Side-chain requirements of a nanobody directed at ExbD

The site on ExbD, a biopolymer transport protein from Pseudomonadota, posed a problem of mixed chemistry. Aromatic and aliphatic side chains lay among charged ones on a helix and its neighbouring loops, so a binder had to cover nonpolar surface without stranding polar groups away from water. All structures and effects on binding were computed, and none was measured.

Target sequence: MTPQPPMPDPVKNKVGVDADGVIRWNGAAIDRLTLRQYLAASLRMPVEPELQFQPDAAARYLAVDEVLADIRRSGVTKLGFVGNERYRDF

Starting nanobody: QVQLQESGGGLVQAGGSLRLSCAASGRTSSLRFMGWFRQAPGKEREFVATVVVRHGITVYADFVKGRFTLSRDNAKNMVYLQMNSLKPEDTAVYYCGAAEDYRNPRNPEYYDYWGQGTQVTVSS

Folding the sequences together gives this model.
């Protein structure tokens, strides 16, 4: 079975890590190889899109660390953290 | 436990620069974020900048707009906030904070440890 991974959006993308450790790009489950490919593709765009990172509060630290390592190695510069809707976002 | 100690505050003219330092000691291996918040009189503690300790990823508040640069000396568990092009609106007590969890680092309620603060005063 070959799922259709989402392409990077030219404006804004969201990366999440579920409580079960599943990485999601714009809602679609992906693996770390695909994550790295999407991060690289984002940097090749004429304007670097925003990248929003939202790990689940119950996500294991190792899984979050691996995604953050991939983000760091990619060189993306427009990273933000999102989540915890009880507090006002700015 | 982790202890944080800030230094580098002071009085400076508008347009000037200051460098704040924060030293972390104790059981620092558990830290996920180290960063800076500020609090002006009558206001809530406001996010300035933070670094993901393990990965060196920095996040800044929008008002910073490139004027402040956060850096980290991994070997010494130090973070530095280089503040350039200072404005009177930057006047506040600046607090170093550290968090053990990967929750939203812009929210001060998720920080487990705080320093005592260092006063920054920017005169017009």
């Amino acid at each position: 079975m070959t799922p259709q991974p989402p392409m990077p959006d030219p404006v804004k993308n969201k990366v999440g890590v579920d409580a079960d450790g599943v990485i999601r790009w714009n809602g679609a489950a992906i693996d770390r190889l695909t994550l790295r490919q999407y991060l690289a593709a984002s940097l090749r765009m004429p304007v670097e899109p925003e990248l929003q990172f939202q790990p689940d509060a119950a996500a294991r630290y190792l899984a979050v660390d691996e995604v953050l390592a991939d983000i760091r190695r990619s060189g993306v510069t427009k990273l933000g953290f999102v989540g915890n809707e009880r507090y006002r976002d700015f | 436990q982790v202890q944080l100690q800030e230094s580098g505050g002071g009085l400076v003219q508008a347009g000037g620069s200051l460098r704040l330092s924060c030293a972390a000691s104790g059981r620092t291996s558990s830290l996920r974020f180290m960063g800076w918040f500020r609090q002006a009189p009558g206001k809530e503690r406001e996010f300035v900048a933070t670094v993901v300790v393990r990965h060196g990823i920095t996040v800044y508040a929008d008002f910073v707009k490139g004027r402040f640069t956060l850096s980290r000396d991994n070997a010494k568990n130090m973070v530095y906030l280089q503040m350039n092009s200072l404005k009177p609106e930057d006047t506040a007590v600046y607090y170093c904070g550290a968090a053990e969890d990967y929750r939203n680092p812009r929210n001060p309620e998720y920080y487990d440890y705080w320093g005592q603060g260092t006063q920054v005063t920017v005169s017009s």

Residues were numbered sequentially along each chain, without an antibody scheme. At each step a script mutated the best nanobody so far, termed the template, which was replaced only when predicted binding improved.

Step 1. The binder's Arg103 grazed target Asn84, and its Pro105 rested on target Phe81. R103Y with P105G gave a far worse predicted binder. No reliable pose emerged. Exchanging rigid proline for glycine may have unsettled CDR3 in this sequence, although the two mutations were not separated.

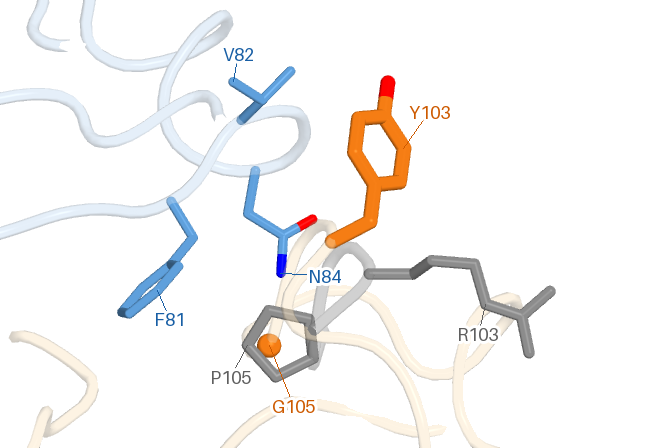
R103Y and P105G near target Phe81, Val82 and Asn84, with old side chains gray, new ones orange and target residues blue. Only one of the repeated predictions is pictured each time, with dashes for its possible hydrogen bonds; some don't hold up in repeat predictions, and the text doesn't count them.

Step 2. The binder's Phe33 and Val52 lay against target Phe81, while its Tyr102 covered target Tyr61, Val64 and Leu68 and hydrogen-bonded to Asp65. Once F33L, V52L and Y102W were in the sequence, predicted affinity was much lower. The complex became uncertain. Tryptophan, bulkier and lacking the hydroxyl, may have fitted the helix poorly.

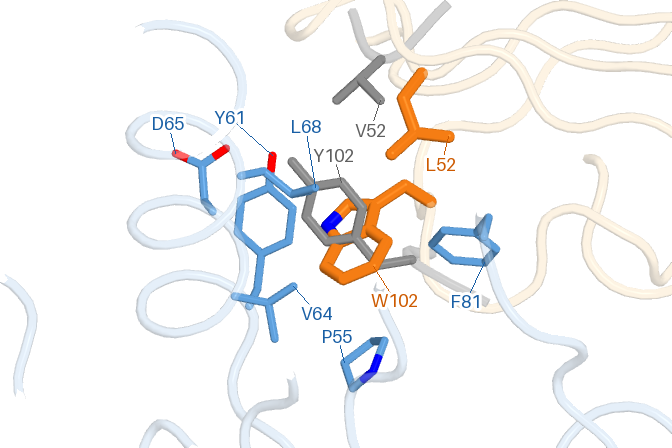
Y102W and V52L with target Tyr61, Val64, Asp65, Leu68 and Phe81.

Step 3. The binder's Arg32, Arg54 and Glu109 met target Tyr61, Asp65 and Tyr87, respectively, and its His55 hydrogen-bonded to target Asp65. In this model, R32W, R54Y, H55W and E109Y appeared to leave the nanobody far worse at binding. It could not be placed confidently, perhaps because so many large rings crowded the interface.

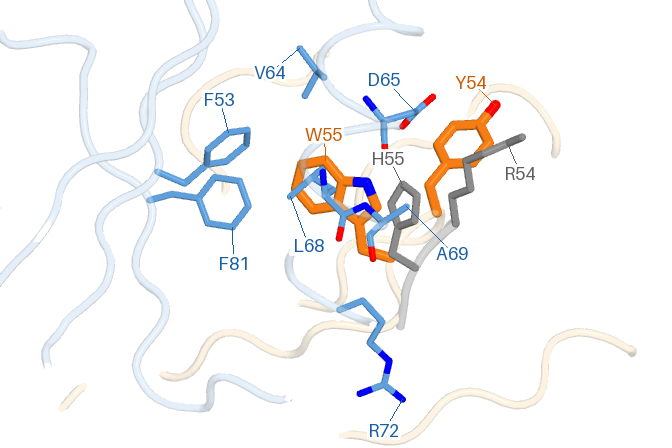
H55W and R54Y, laid onto the template's pose, with target Asp65, Leu68, Ala69 and Arg72.

Step 4. The mutations R32G and Y102S shortened binder side chains that both touched target Tyr61, the tyrosine also reaching Val64, Asp65 and Leu68. The predicted outcome for binding was a steep decline. No dependable pose remained, and serine was probably too short to replace the ring or deliver a hydroxyl to target Asp65.

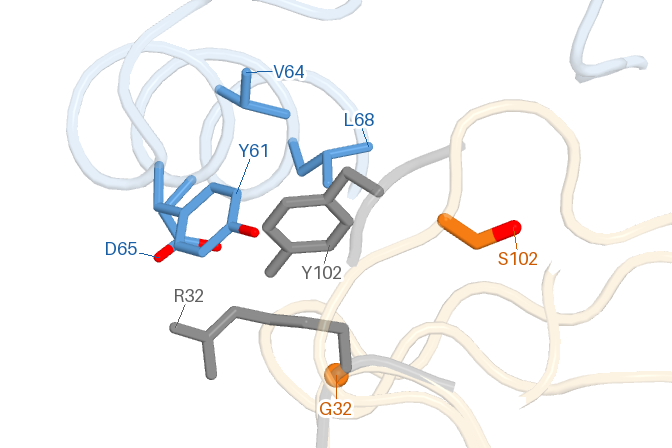
Y102S and R32G, overlaid on the template's pose, with target Tyr61, Val64, Asp65 and Leu68.

Step 5. The binder's Arg54 and Tyr102 both met target Asp65, and its Pro105 met target Phe81. R54W, Y102N and P105G made a much poorer binder in the prediction. Its placement was unresolved. Asparagine can form hydrogen bonds, so the missing tyrosine ring was one plausible cause.

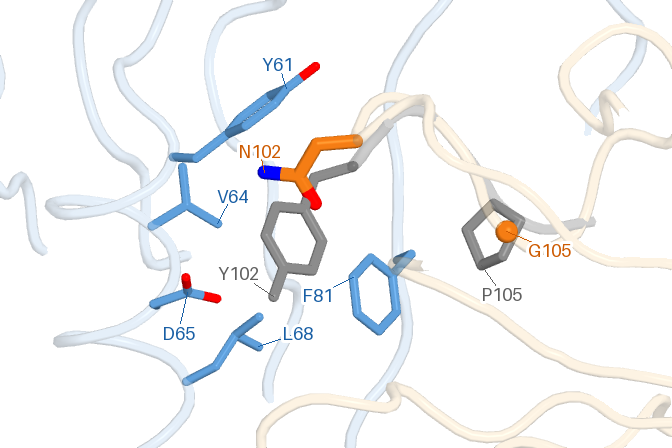
Y102N and P105G, laid onto the template's pose, with target Tyr61, Asp65, Leu68 and Phe81.

Step 6. The binder's Gly56 and Arg106 only brushed target Arg72 and Phe81, respectively. With G56A and R106H in place, predicted affinity was higher, and this variant became the template. Both new residues remained marginal, and binder Glu109 left target Tyr87, so these contacts did not explain the gain.

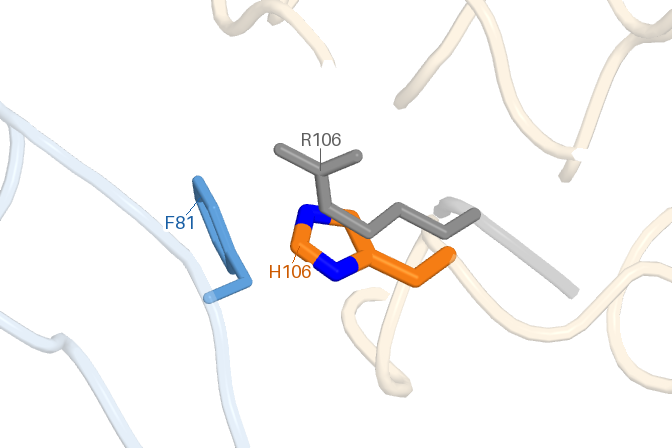
R106H beside target Phe81.

Step 7. The binder's His55 lay on target Leu68 and Ala69 and hydrogen-bonded to Asp65, whereas its Arg103 had no stable partner. In this model, H55F and R103Y appeared to leave the nanobody worse at binding. Phe55 kept the packing and a backbone hydrogen bond to target Arg72 but lost the bond to Asp65. Tyr103 reached target Ala57 and Asn84, while binder Asn104 and Tyr110 lost contacts with target Gly83 and Asn84. These losses may have outweighed the new packing.

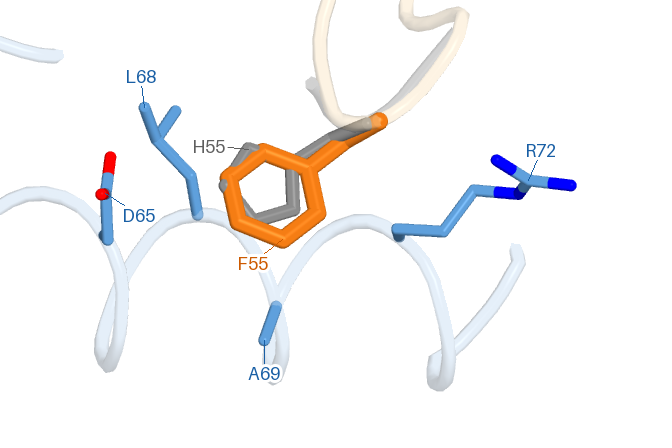
H55F with target Asp65, Leu68, Ala69 and Arg72.

Step 8. The mutations H55F, P105G and H106G replaced the binder's histidine on the target helix, its proline on target Phe81 and a histidine skimming that ring. The predicted outcome was an improvement, and all three were carried forward. Phe55 now also lay against target Arg72. The glycines hardly touched target Phe81, but binder Phe47 and Thr50 closed onto it as binder Val52 moved to target Leu68. A trimmer CDR3 may have allowed this repacking, despite the loss of hydrogen bonds from binder Asn104.

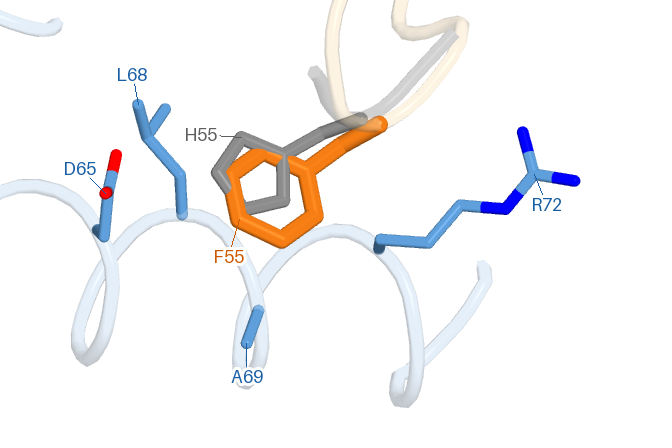
H55F alongside target Asp65, Leu68, Ala69 and Arg72.

Step 9. The binder's Phe33 pressed on target Phe81, and its Ala56 grazed target Arg72. F33L with A56Q yielded a far weaker predicted binder. Gln56 stayed peripheral, Leu33 scarcely reached target Phe81, and binder Phe47 and Val52 lost their hold on target Phe81 and Leu68. The ring at position 33 probably supported this whole nonpolar cluster.

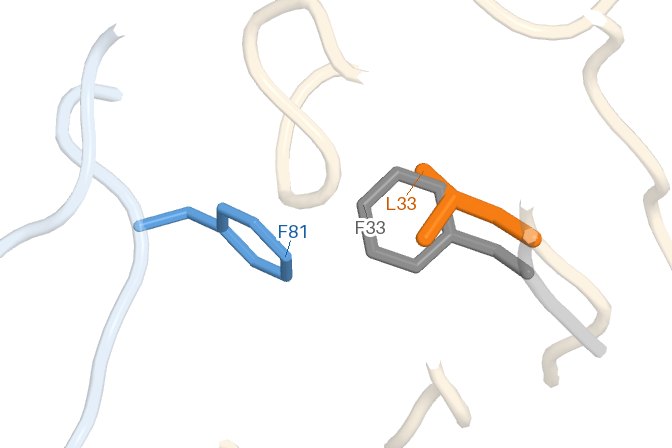
F33L beside target Phe81.

Step 10. The binder's Phe55 spanned target Asp65, Leu68, Ala69 and Arg72, and its Arg103 touched target Ala57. Once F55P and R103K were introduced, computed affinity was much lower. Lys103 preserved its contact, but Pro55 retained only target Leu68 and Arg72 and lost the backbone hydrogen bond. Proline's smaller surface and constrained backbone were the likelier cause.

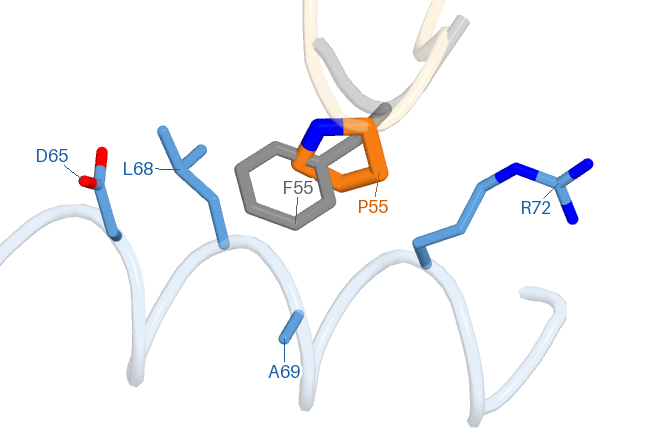
F55P with target Asp65, Leu68, Ala69 and Arg72.

Step 11. The binder's Tyr102 engaged target Val64, Asp65 and Leu68, its Arg103 met target Ala57, and its Gly105 brushed target Phe81. As modelled, Y102L, R103G and G105E left the nanobody far less able to bind. No credible pose was found. Losing the tyrosine and bringing a charge toward the target's aromatic ring could both have contributed.

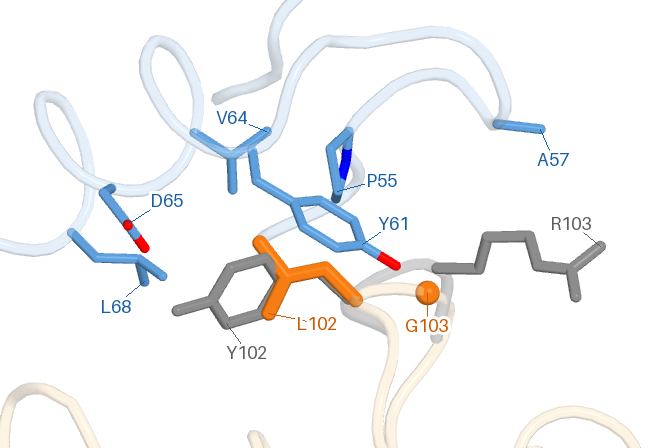
Y102L and R103G, overlaid on the template's pose, with target Ala57, Val64, Asp65 and Leu68.

Step 12. The mutations F33N, T50V, F55Y and G106N altered the binder's Phe55, on the target helix, and its Phe33, Thr50 and more distant Gly106, around target Phe81. The predicted result was a large decline in binding. Tyr55 and Asn106 hydrogen-bonded to the target backbone at Asp65 and Val82, and Val50 stayed on target Phe81, but Asn33 and binder Phe47 disengaged. The added bonds apparently could not replace aromatic packing.

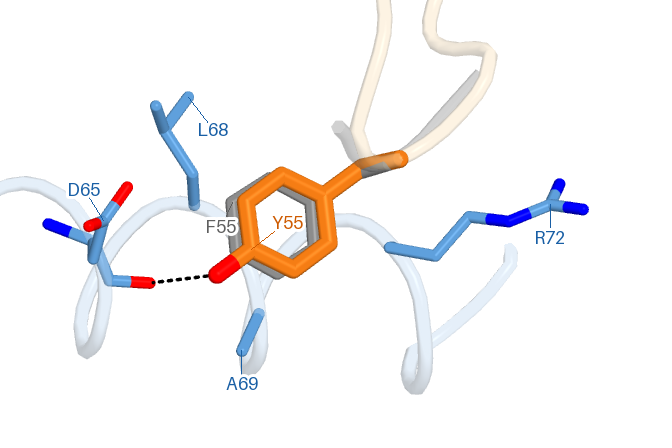
F55Y with target Asp65, Leu68, Ala69 and Arg72.

Step 13. The binder's Asp101 and Arg103 rested on target Tyr61 and Ala57, its Ala56 grazed target Arg72, and its Ala99 had no lasting contact. A56G, A99S, D101S and R103Y produced a better predicted binder, which became the template. Tyr103 covered target Asp56 as well as Ala57, while the other new residues made little or no contact. The broader ring may have helped, but it was not isolated, and steps 1 and 7 suggested that its value depended on its neighbours.

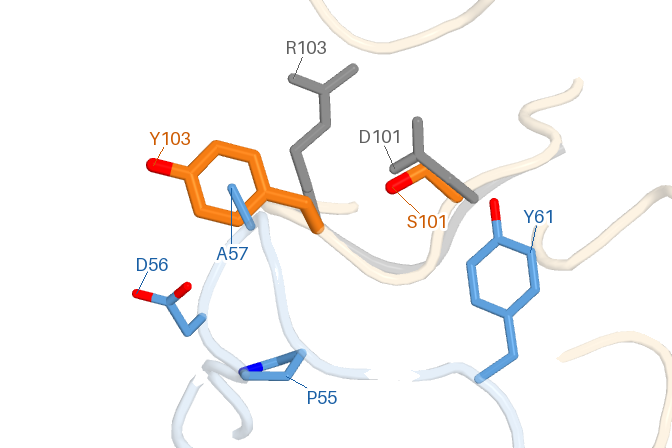
R103Y and D101S with target Pro55, Asp56, Ala57 and Tyr61.

Step 14. The binder's Arg32 touched target Tyr61, its Val59 target Leu79 through Phe81, and its Tyr103 target Asp56 and Ala57; its Gly105 skimmed target Phe81. Once R32S, V59S, Y103L and G105R were present, expected affinity was far lower. The pose was indeterminate, plausibly because three packing side chains shrank while a long, charged one approached the nonpolar cluster.

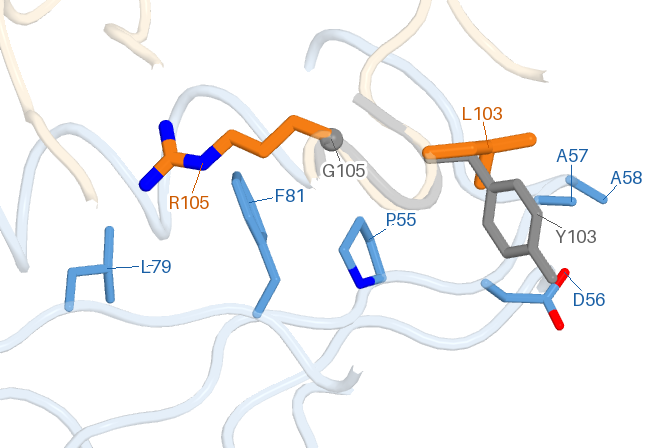
Y103L and G105R, laid onto the template's pose, with target Asp56, Ala57, Leu79 and Phe81.

Step 15. The binder's Thr50 and Val59 adjoined target Phe81, its Arg54 formed a salt bridge with target Asp65, and its Ser101 brushed target Tyr61. In this model, T50I, R54Y, V59D and S101L appeared to leave binding much worse. The pose shifted: Asp59 hydrogen-bonded to the target backbone at Phe81 and Val82, Ile50 and Leu101 made only slight contact, and Tyr54 disengaged. Binder Val52 and Ile57 left target Leu68. Added charge and bulk beside the target loop may have drawn CDR2 away from the helix.

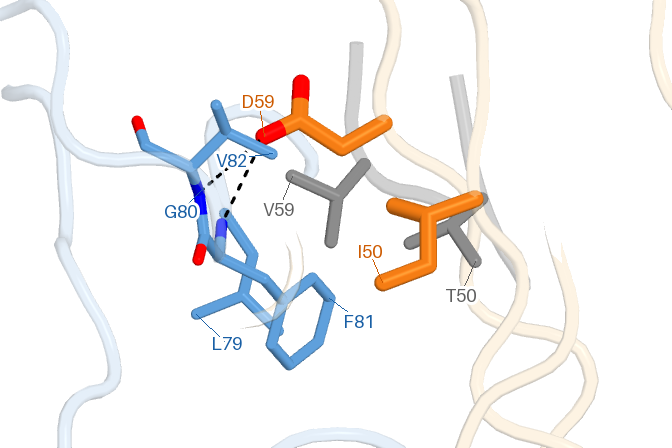
V59D and T50I with target Leu79, Gly80, Phe81 and Val82.

Step 16. The binder received G56L, I57L, Y102A and G105L. Its glycines had grazed target Arg72 and Phe81, Ile57 had met target Leu68, Ile71 and Arg72, and Tyr102 had covered target Phe53, Val64, Asp65 and Leu68. The predicted outcome was a severe decline. As with every replacement of Tyr102, no trustworthy pose resulted, which implicated the missing ring without excluding crowding by the leucines.

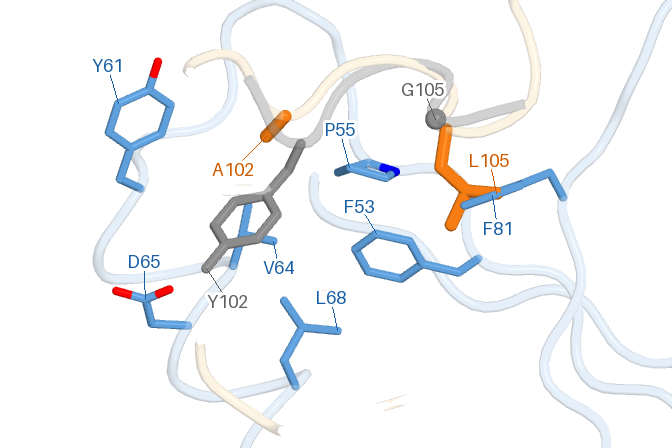
Y102A and G105L, overlaid on the template's pose, with target Phe53, Val64, Asp65, Leu68 and Phe81.

Step 17. The binder's Arg54 paired with target Asp65, and its Ser101 lay at the edge of target Tyr61. R54Y with S101R brought essentially no change in predicted binding, and the template was retained. Tyr54 found no steady partner, and Arg101 remained marginal. The salt bridge may have been worth little, as is common when water competes, unless the new arginine compensated.

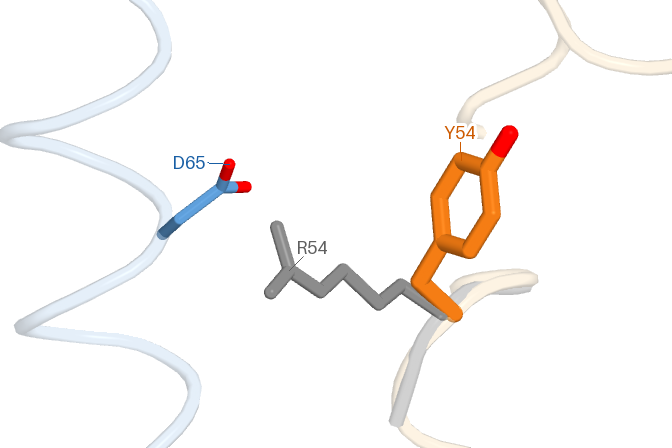
R54Y beside target Asp65.

Step 18. The binder's Ile57 sat against target Leu68, Ile71 and Arg72, and its Gly105 just reached target Phe81. With I57W and G105W in the sequence, modelled affinity was much lower. The complex was poorly defined, suggesting that one or both positions lacked room for an indole ring.

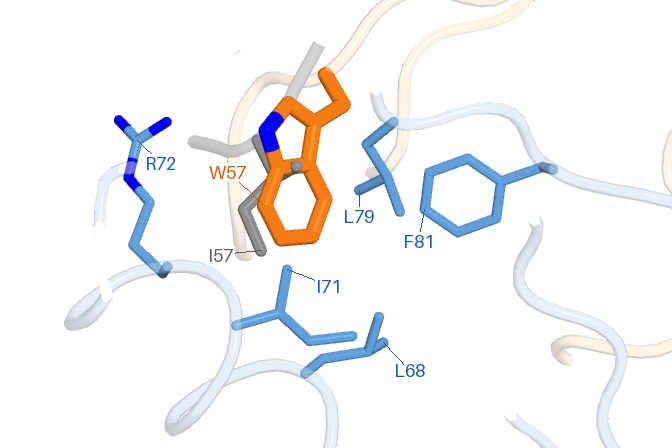
I57W with target Leu68, Ile71, Arg72, Leu79 and Phe81.

Step 19. The binder's Tyr103 covered target Asp56 and Ala57, and its Gly105 lightly touched target Phe81. In this model, the reversions Y103R and G105P appeared to leave the nanobody far worse at binding. Arg103 hardly reached target Ala57. Pro105 regained target Phe81, but the pose shifted and binder Phe47 and Thr50 lost that ring, as though proline competed with them. The tyrosine and glycine pair disfavoured in step 1 was thus preferred in this background.

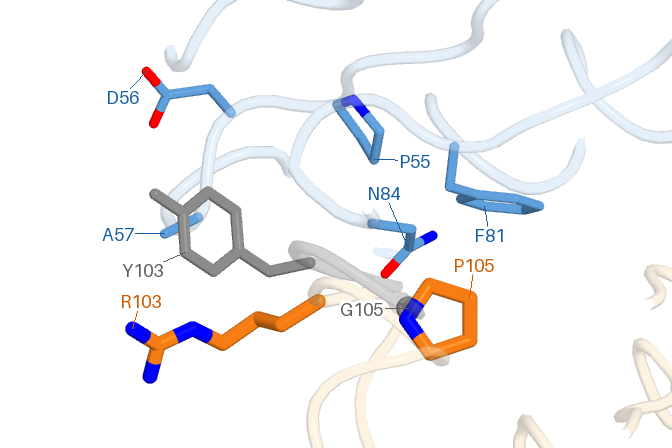
Y103R and G105P with target Asp56, Ala57, Phe81 and Asn84.

The best design was that of step 13, which differed from the start by H55F, A99S, D101S, R103Y, P105G and R106G. It was predicted to bind far better than the starting nanobody, through a confidently modelled interface.

Final nanobody: QVQLQESGGGLVQAGGSLRLSCAASGRTSSLRFMGWFRQAPGKEREFVATVVVRFGITVYADFVKGRFTLSRDNAKNMVYLQMNSLKPEDTAVYYCGASESYYNGGNPEYYDYWGQGTQVTVSS

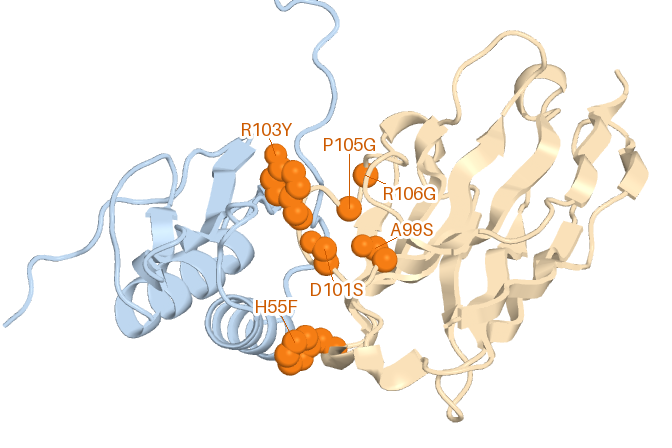
The final complex, with the target pale blue, the binder pale orange and side chains that differ from the start as orange spheres.

Overall, the predictions favoured a binder that covered both the target helix around Leu68 and the target loop at Phe81. On the helix, they favoured binder Tyr102, which combined ring packing with a hydrogen bond to target Asp65, together with an aromatic Phe55 and aliphatic Val52 and Ile57. Around target Phe81, they favoured the binder's aromatic Phe33 and Phe47 and its compact, uncharged Thr50 and Val59. Glycines at binder positions 105 and 106, and Tyr103 against target Asp56 and Ala57, were favoured in combination with the other retained mutations, whereas the salt bridge from binder Arg54 appeared dispensable.

Because mutations always came in groups, each assignment remained an inference. Within that limit, the predictions argued against replacing binder Tyr102 or Phe33, and against proline at 55, polar residues at 59, tryptophan at 57 or large side chains at 105.